# Tuning a minibinder against chorismate mutase

The target is chorismate mutase from Alphaproteobacteria.

Target sequence: MTLTKPQAVQCQSLTEIREQIDRMDRLIVPLLAERLSYVAQAAAFKPTRADAVVPWRVEDVVSKAKSHAAECGMDLPTIEAIYRALVAASIAHEEQVWDTLNTKE

Starting binder: MSAEERRARAEVRRFWLAYQAGMGAVFELYKEPGVMTEEEFREIEETGSRMHVEVMRAGRATDEQMRRIEEFFAKVLEKLRRRKEALQ

The predicted pose of the binder on its target:
């Protein structure tokens, strides 16, 4: 999928800027929710809880996000910080799902 | 959990670790320019994934399955490392 460079609406006030950010968040959160649903499915393929962490895959995900960011003209340190946090949160969620699938009692 | 269930889980974990160690080594070469294409990386991961699915569906890993995944990555890594050396 080819990403297009974003074109922001020129805002005249902080109120307008905040409205645009709020609008974007309504688009972003559902995408994150869908992404997280696939992360949850991965839990079933992990032999142990610790296996939710796959170091090479973490690096692959971050690298791909940086490639997409470059296509969009986005600051690479910014996307890396975001995606490392996203992956960390996703791993924590996967661990919780793994726990539910692998009841210890 | 029975002793047999514990053994089967240990087998699956042993397989998983070999698979991920192989993928980690492949990924280090993937990061190097010109050593492999994205399509080659995907094909290697898909091959490992198919073997992994068999193990997960069975709930255990046989010695033959362990040999197969280890041999797969040994051959792949040998080929890629020789390719890397030829680029230098």
């Amino acid at each position: 999928m080819t990403l297009t460079k974003p074109q922001a609406v020129q805002c005249q006030s902080l109120t307008e800027i905040r409205e645009q950010i709020d609008r974007m968040d309504r688009l972003i959160v559902p995408l994150l929710a869908e992404r997280l649903s696939y992360v949850a499915q991965a839990a079933a393929f992990k032999p142990t809880r610790a296996d939710a962490v796959v170091p090479w895959r973490v690096e692959d995900v971050v690298s791909k996000a940086k490639s997409h960011a470059a296509e969009c003209g986005m600051d690479l340190p910014t996307i890396e910080a975001i995606y490392r946090a996203l992956v960390a949160a996703s791993i924590a969620h996967e661990e919780q799902v793994w726990d539910t699938l692998n009841t210890k009692e | 959990m029975s002793a047999e269930e514990r053994r089967a889980r240990a087998e699956v974990r042993r397989f998983w670790l070999a698979y991920q160690a192989g993928m980690g080594a492949v990924f280090e070469l993937y990061k190097e320019p010109g050593v492999m294409t994205e399509e080659e990386f995907r094909e290697i991961e898909e091959t490992g994934s198919r073997m992994h699915v068999e193990v997960m569906r069975a709930g255990r890993a046989t010695d033959e399955q362990m040999r197969r995944i280890e041999e797969f990555f040994a051959k792949v890594l040998e080929k890629l490392r020789r390719r890397k050396e030829a680029l230098q």

All structures and mutation effects here come from computation, and none has been measured in an experiment.

## The target's Pro47 loop and the interface edges

Problem: Round 1 tries E54R on the binder's second helix, where Glu54 has no stable contact with the target. Is it an upgrade?

Solution: Yes, a predicted upgrade, and it becomes the reference, the best design so far. Arg54 also stays clear of the target. Binder Glu45 now rests against target Trp56, so the benefit may be indirect.

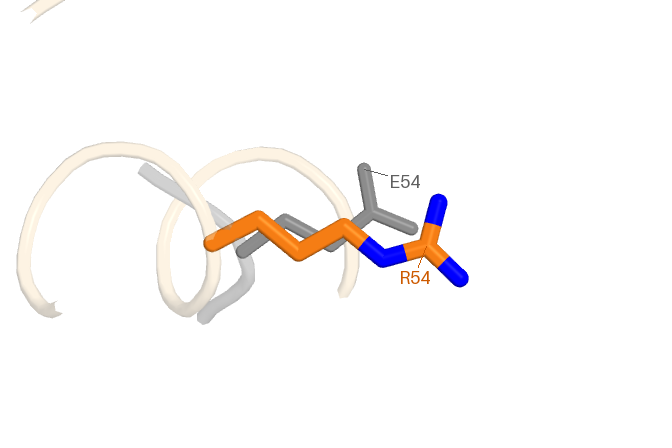
E54R, with the old side chain gray and the new one orange; target residues, blue in close-ups, are too distant to appear here. In every panel, a dashed line is a polar contact in that particular model; the discussion ignores those that don't recur across predictions.

Problem: Round 2 combines R13H and F41N. Arg13, on the first helix, touches target Pro47 and Thr48 and forms a salt bridge with Asp51. Phe41, on the second, leans on target Trp56. Does the pair weaken the interaction?

Solution: Yes, the modelled interaction weakens. His13 reaches only target Thr48, and Asn41 loses contact. Binder Glu45 leaves Trp56 and lies near the like-charged target Asp60. Poorer packing around Trp56 may contribute, but neither mutation can be singled out.

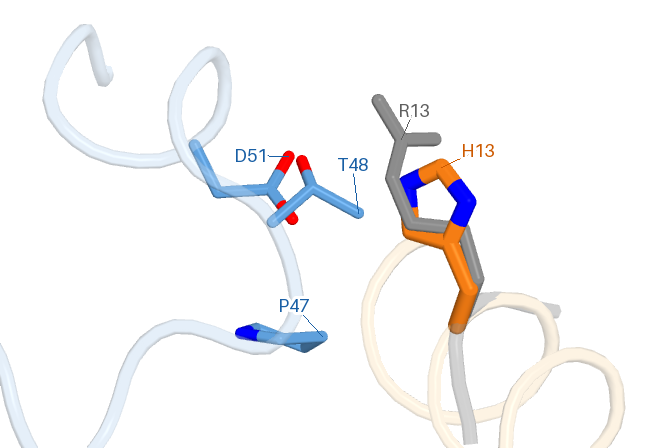
R13H beside target Pro47, Thr48 and Asp51.

Problem: Round 3 pairs R13A, which removes that same arginine, with H52Y. On the second helix, His52 sits against target Phe45 and hydrogen-bonds to its backbone. Are they tolerated without loss of affinity?

Solution: Yes, predicted affinity even improves, and both join the reference. Ala13 touches only target Pro47, while Tyr52 keeps the hydrogen bond without the packing. Binder Val12 and Trp16 also ease away from target Pro47 and Val54, respectively. These losses don't explain the gain, but the salt bridge appears dispensable here.

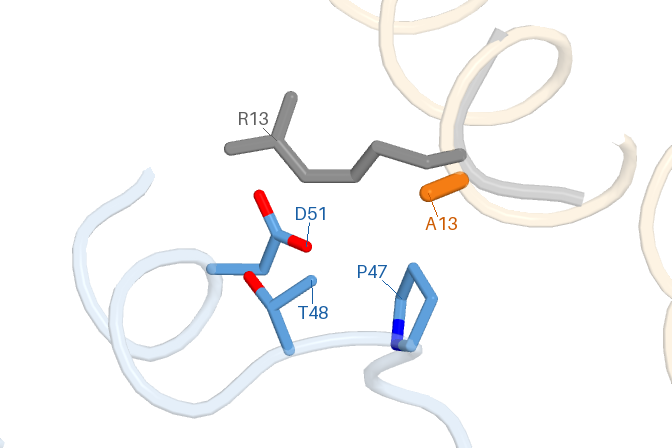
R13A beside target Pro47, Thr48 and Asp51.

Problem: Round 4 makes V12R and Y30I on the first helix, where Val12 grazes target Pro47 and Tyr30 grazes target Asp60. Do they reduce binding?

Solution: Yes, computed binding drops sharply. Arg12 still only brushes Pro47, and Ile30 makes no lasting contact. Such small changes leave the loss unexplained, and either mutation could be responsible.

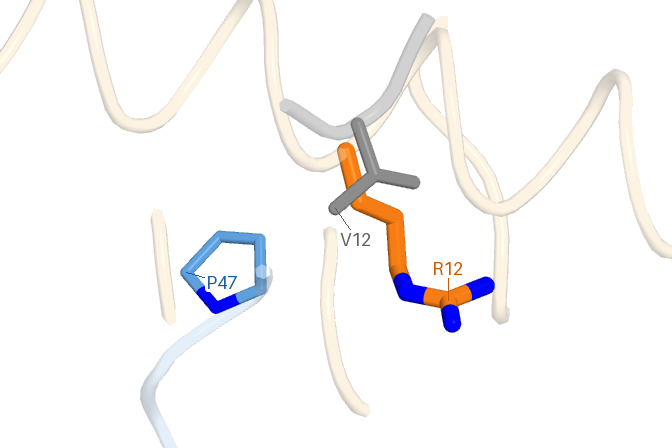
V12R next to target Pro47.

## Around the target's Trp56

Problem: In round 5, suppose E45R replaces the second-helix glutamate that rests against target Trp56. What happens to binding?

Solution: It is predicted to weaken greatly, and the binder can no longer be placed reliably on the target. The reversed charge or the longer side chain may be the cause.

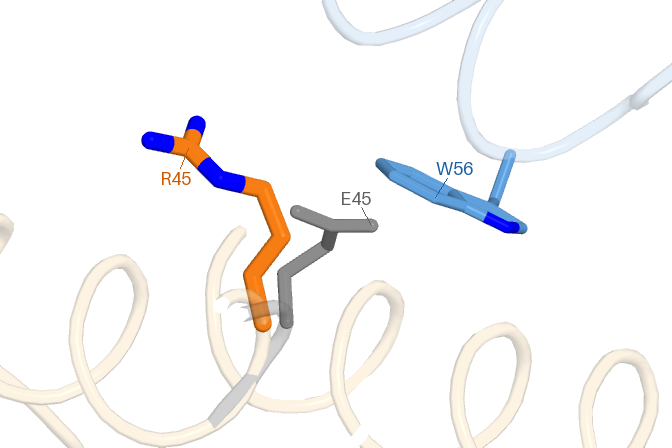
E45R overlaid on the earlier design's pose, with target Trp56.

Problem: Round 6 tries M23N on the first helix, where Met23 lies against target Trp56. Is this variant a stronger or weaker binder than the reference?

Solution: A weaker one, by prediction. Asn23 still touches Trp56, but a short polar amide probably covers the indole ring less well than flexible, nonpolar methionine.

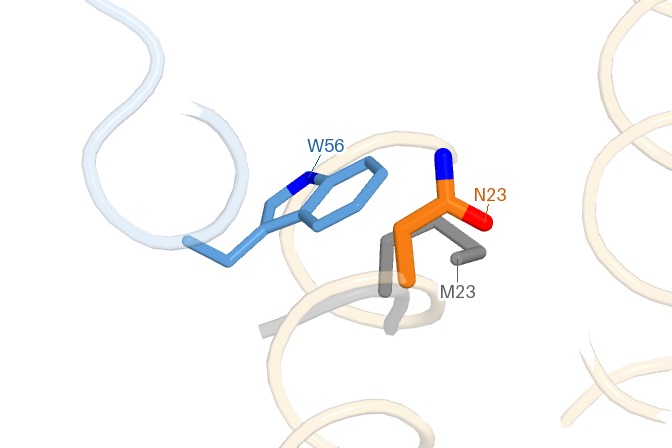
M23N beside target Trp56.

Problem: Round 7 brings Q20K to the first helix, where Gln20 hydrogen-bonds to target Trp56. Is it an upgrade?

Solution: No, a computed downgrade. Lys20 trades that bond for a salt bridge with target Asp51, while binder Trp16 meets target Val54 and binder Val53 meets target Phe45. The glutamine's hydrogen bond seems worth more than these additions.

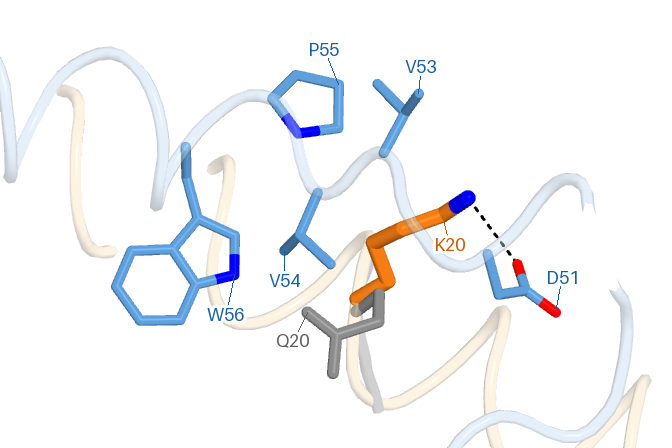
Q20K among target Asp51, Val53, Val54, Pro55 and Trp56.

Problem: Round 8 tests F27L. On the first helix, Phe27 lies across target Trp56, Glu59 and Asp60. Does the mutation weaken the interaction?

Solution: Yes, the predicted interaction weakens severely, leaving no trustworthy bound arrangement. Leucine is hydrophobic too, so the size and flat shape of the phenyl ring probably matter.

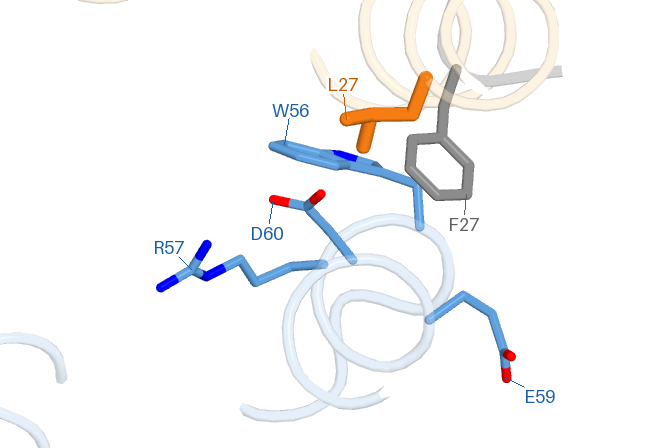
F27L overlaid on the earlier design's pose, with target Trp56, Arg57, Glu59 and Asp60.

Problem: Round 9 applies M23I to the methionine touching target Trp56. Is it tolerated without loss of affinity?

Solution: No, modelled affinity falls, although Ile23 keeps the contact. Since asparagine also loses ground, polarity cannot be the whole story. Methionine's long, unbranched chain may simply fit the ring better.

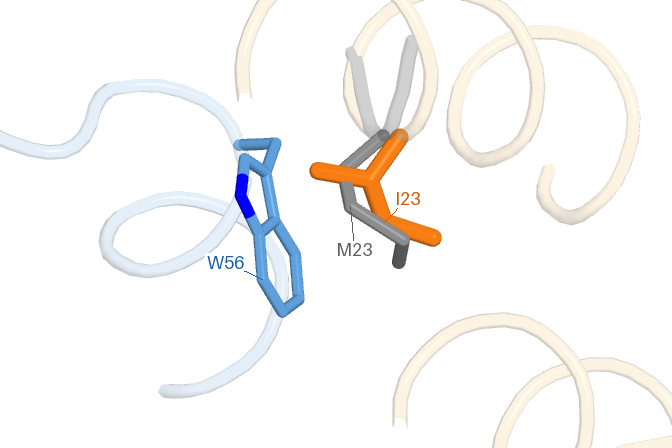
M23I beside target Trp56.

## Along the binder's first helix

Problem: Round 10 introduces L17K, at a leucine with no persistent target contact. Does it reduce binding?

Solution: No, it increases predicted binding, and L17K enters the reference. Lys17 doesn't engage the target either, so contacts offer no explanation. Perhaps a charged side chain suits this spot outside the interface better than a greasy one.

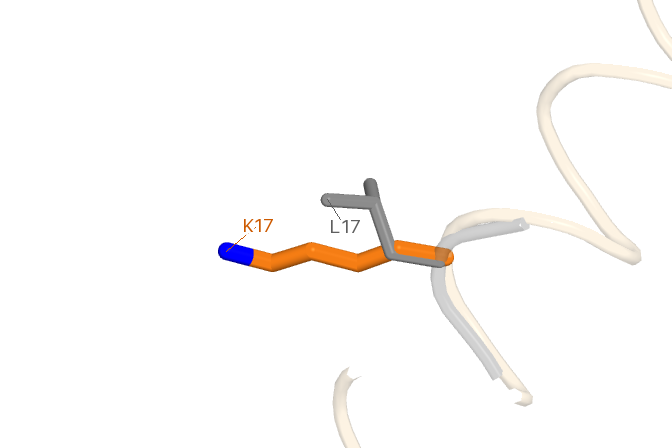
L17K, with no target residue near enough to show.

Problem: In round 11, suppose Q20L removes the amide that hydrogen-bonds to target Trp56. What happens to binding?

Solution: It is expected to weaken. Leu20 and binder Trp16 both settle against target Val54, and binder Val53 meets target Phe45. As with lysine, the new contacts apparently cannot make up for the lost hydrogen bond.

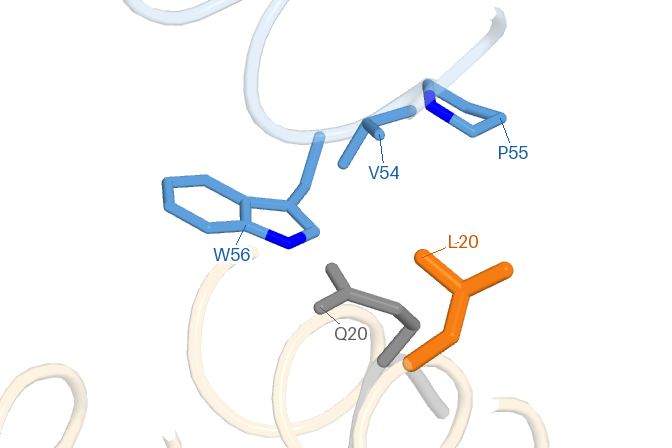
Q20L near target Val54, Pro55 and Trp56.

Problem: Round 12 combines F27W and Y52L. Phe27 covers target Trp56, Glu59 and Asp60, while Tyr52 hydrogen-bonds to the backbone of target Phe45. Is the variant stronger or weaker than the reference?

Solution: Far weaker, the prediction says. Trp27 keeps the same partners, but Leu52 disengages and binder Ala13 loses target Pro47. Leucine's side chain cannot hydrogen-bond, and tryptophan may be too bulky, though their effects cannot be separated.

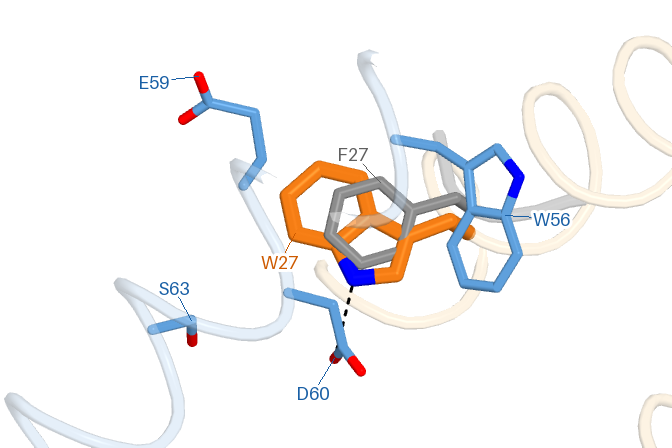
F27W with target Trp56, Glu59, Asp60 and Ser63.

## The binder's second helix and the target's loop

Problem: Round 13 shortens the acidic side chain against target Trp56 with E45D. Is it an upgrade?

Solution: No, more of a predicted sidegrade, so the reference keeps Glu45. Asp45 still touches Trp56, and binder Glu38 gains a salt bridge with target Lys64, to no net benefit. Either acid seems to serve.

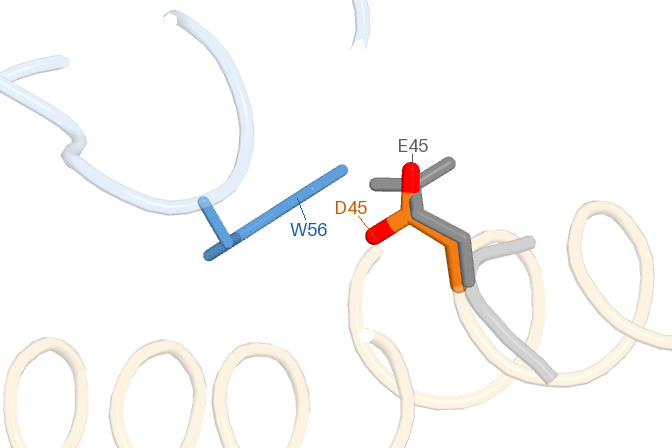
E45D beside target Trp56.

Problem: Round 14 tries E45F, putting an aromatic ring where Glu45 meets target Trp56. Does it weaken the interaction?

Solution: Yes, the computed interaction is much weaker, and no dependable model of the complex emerges. Taken with arginine and aspartate, this suggests a need for modest size, negative charge or both.

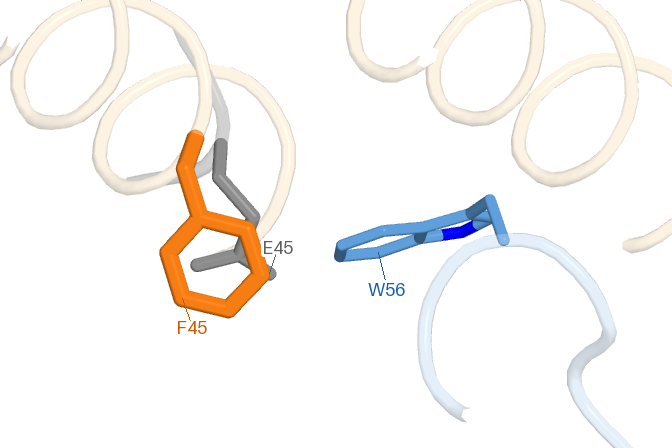
E45F overlaid on the earlier design's pose, with target Trp56.

Problem: Round 15 pairs Q20N with Y52W. Gln20 hydrogen-bonds to target Trp56, and Tyr52 to the backbone of target Phe45. Are the mutations tolerated without loss of affinity?

Solution: No, predicted affinity falls steeply, even though both bonds survive. Trp52 reaches target Pro47 as binder Ala13 loses it, and binder Trp16 and Val53 pick up target Val54 and Phe45, respectively. A shorter amide or a larger ring might shift how the binder sits, but the contacts don't settle the cause.

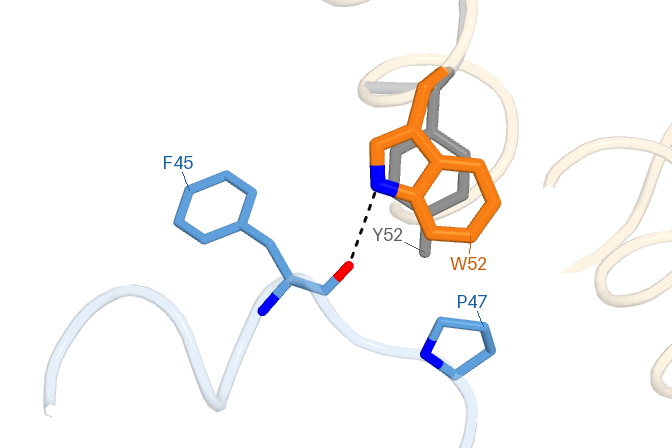
Y52W near target Phe45 and Pro47.

Problem: Round 16 makes A13V, enlarging the first-helix alanine that touches target Pro47. Does it reduce binding?

Solution: No, modelled binding holds about level, and Ala13 stays in the reference. Val13 touches target Thr48 instead, apparently swapping one small loop contact for another of similar value.

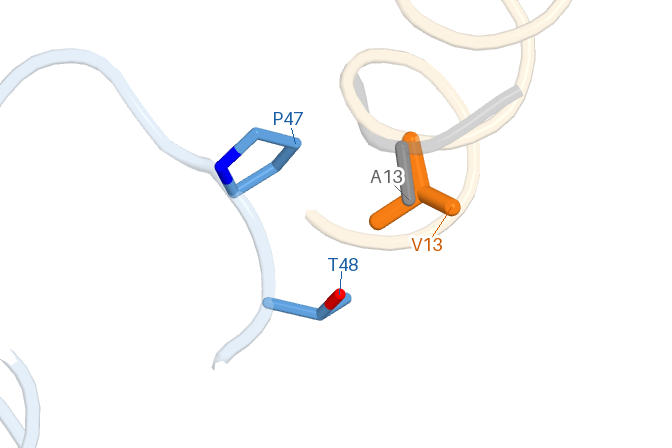
A13V beside target Pro47 and Thr48.

## The whole interface

The best design carries R13A, L17K, H52Y and E54R. It is predicted to bind far better than the starting binder, with a confidently modelled interface.

Final sequence: MSAEERRARAEVARFWKAYQAGMGAVFELYKEPGVMTEEEFREIEETGSRMYVRVMRAGRATDEQMRRIEEFFAKVLEKLRRRKEALQ

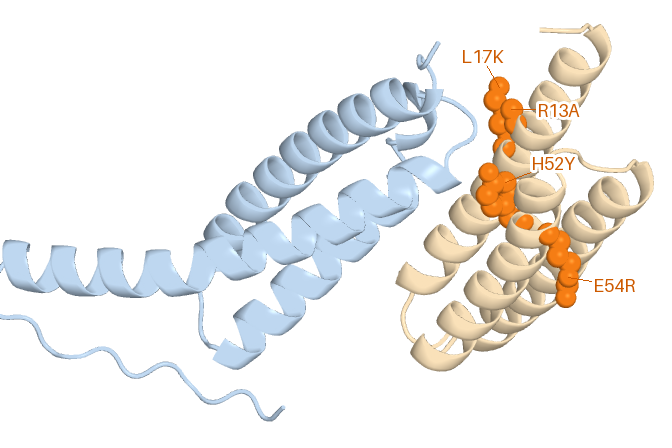
The final complex, with the target pale blue, the binder pale orange and the mutated side chains as orange spheres.

The predictions favor a binder that closely surrounds target Trp56. That means a phenyl ring at binder position 27, flexible methionine at 23, hydrogen-bonding glutamine at 20 and an acid at 45. Binder Phe41 completes the patch, though it is never mutated alone.

Around the target's loop, binder Trp16 lies against Lys46 and Pro47 and hydrogen-bonds to Asp51, while binder Met56 touches target Phe45. Neither binder residue is varied. Tyrosine at 52, bonded to the Phe45 backbone, is favored together with a small residue at 13, either alanine or valine. Outside the contact surface, Lys17 and Arg54 each improve predicted binding for reasons that remain uncertain.

The predictions disfavor arginine or phenylalanine at binder position 45, leucine at 27, shorter branched residues at 23, and lysine or leucine at 20. They also warn against chasing extra contacts, since a new salt bridge or added packing brings no net gain when it costs the hydrogen bond to target Trp56.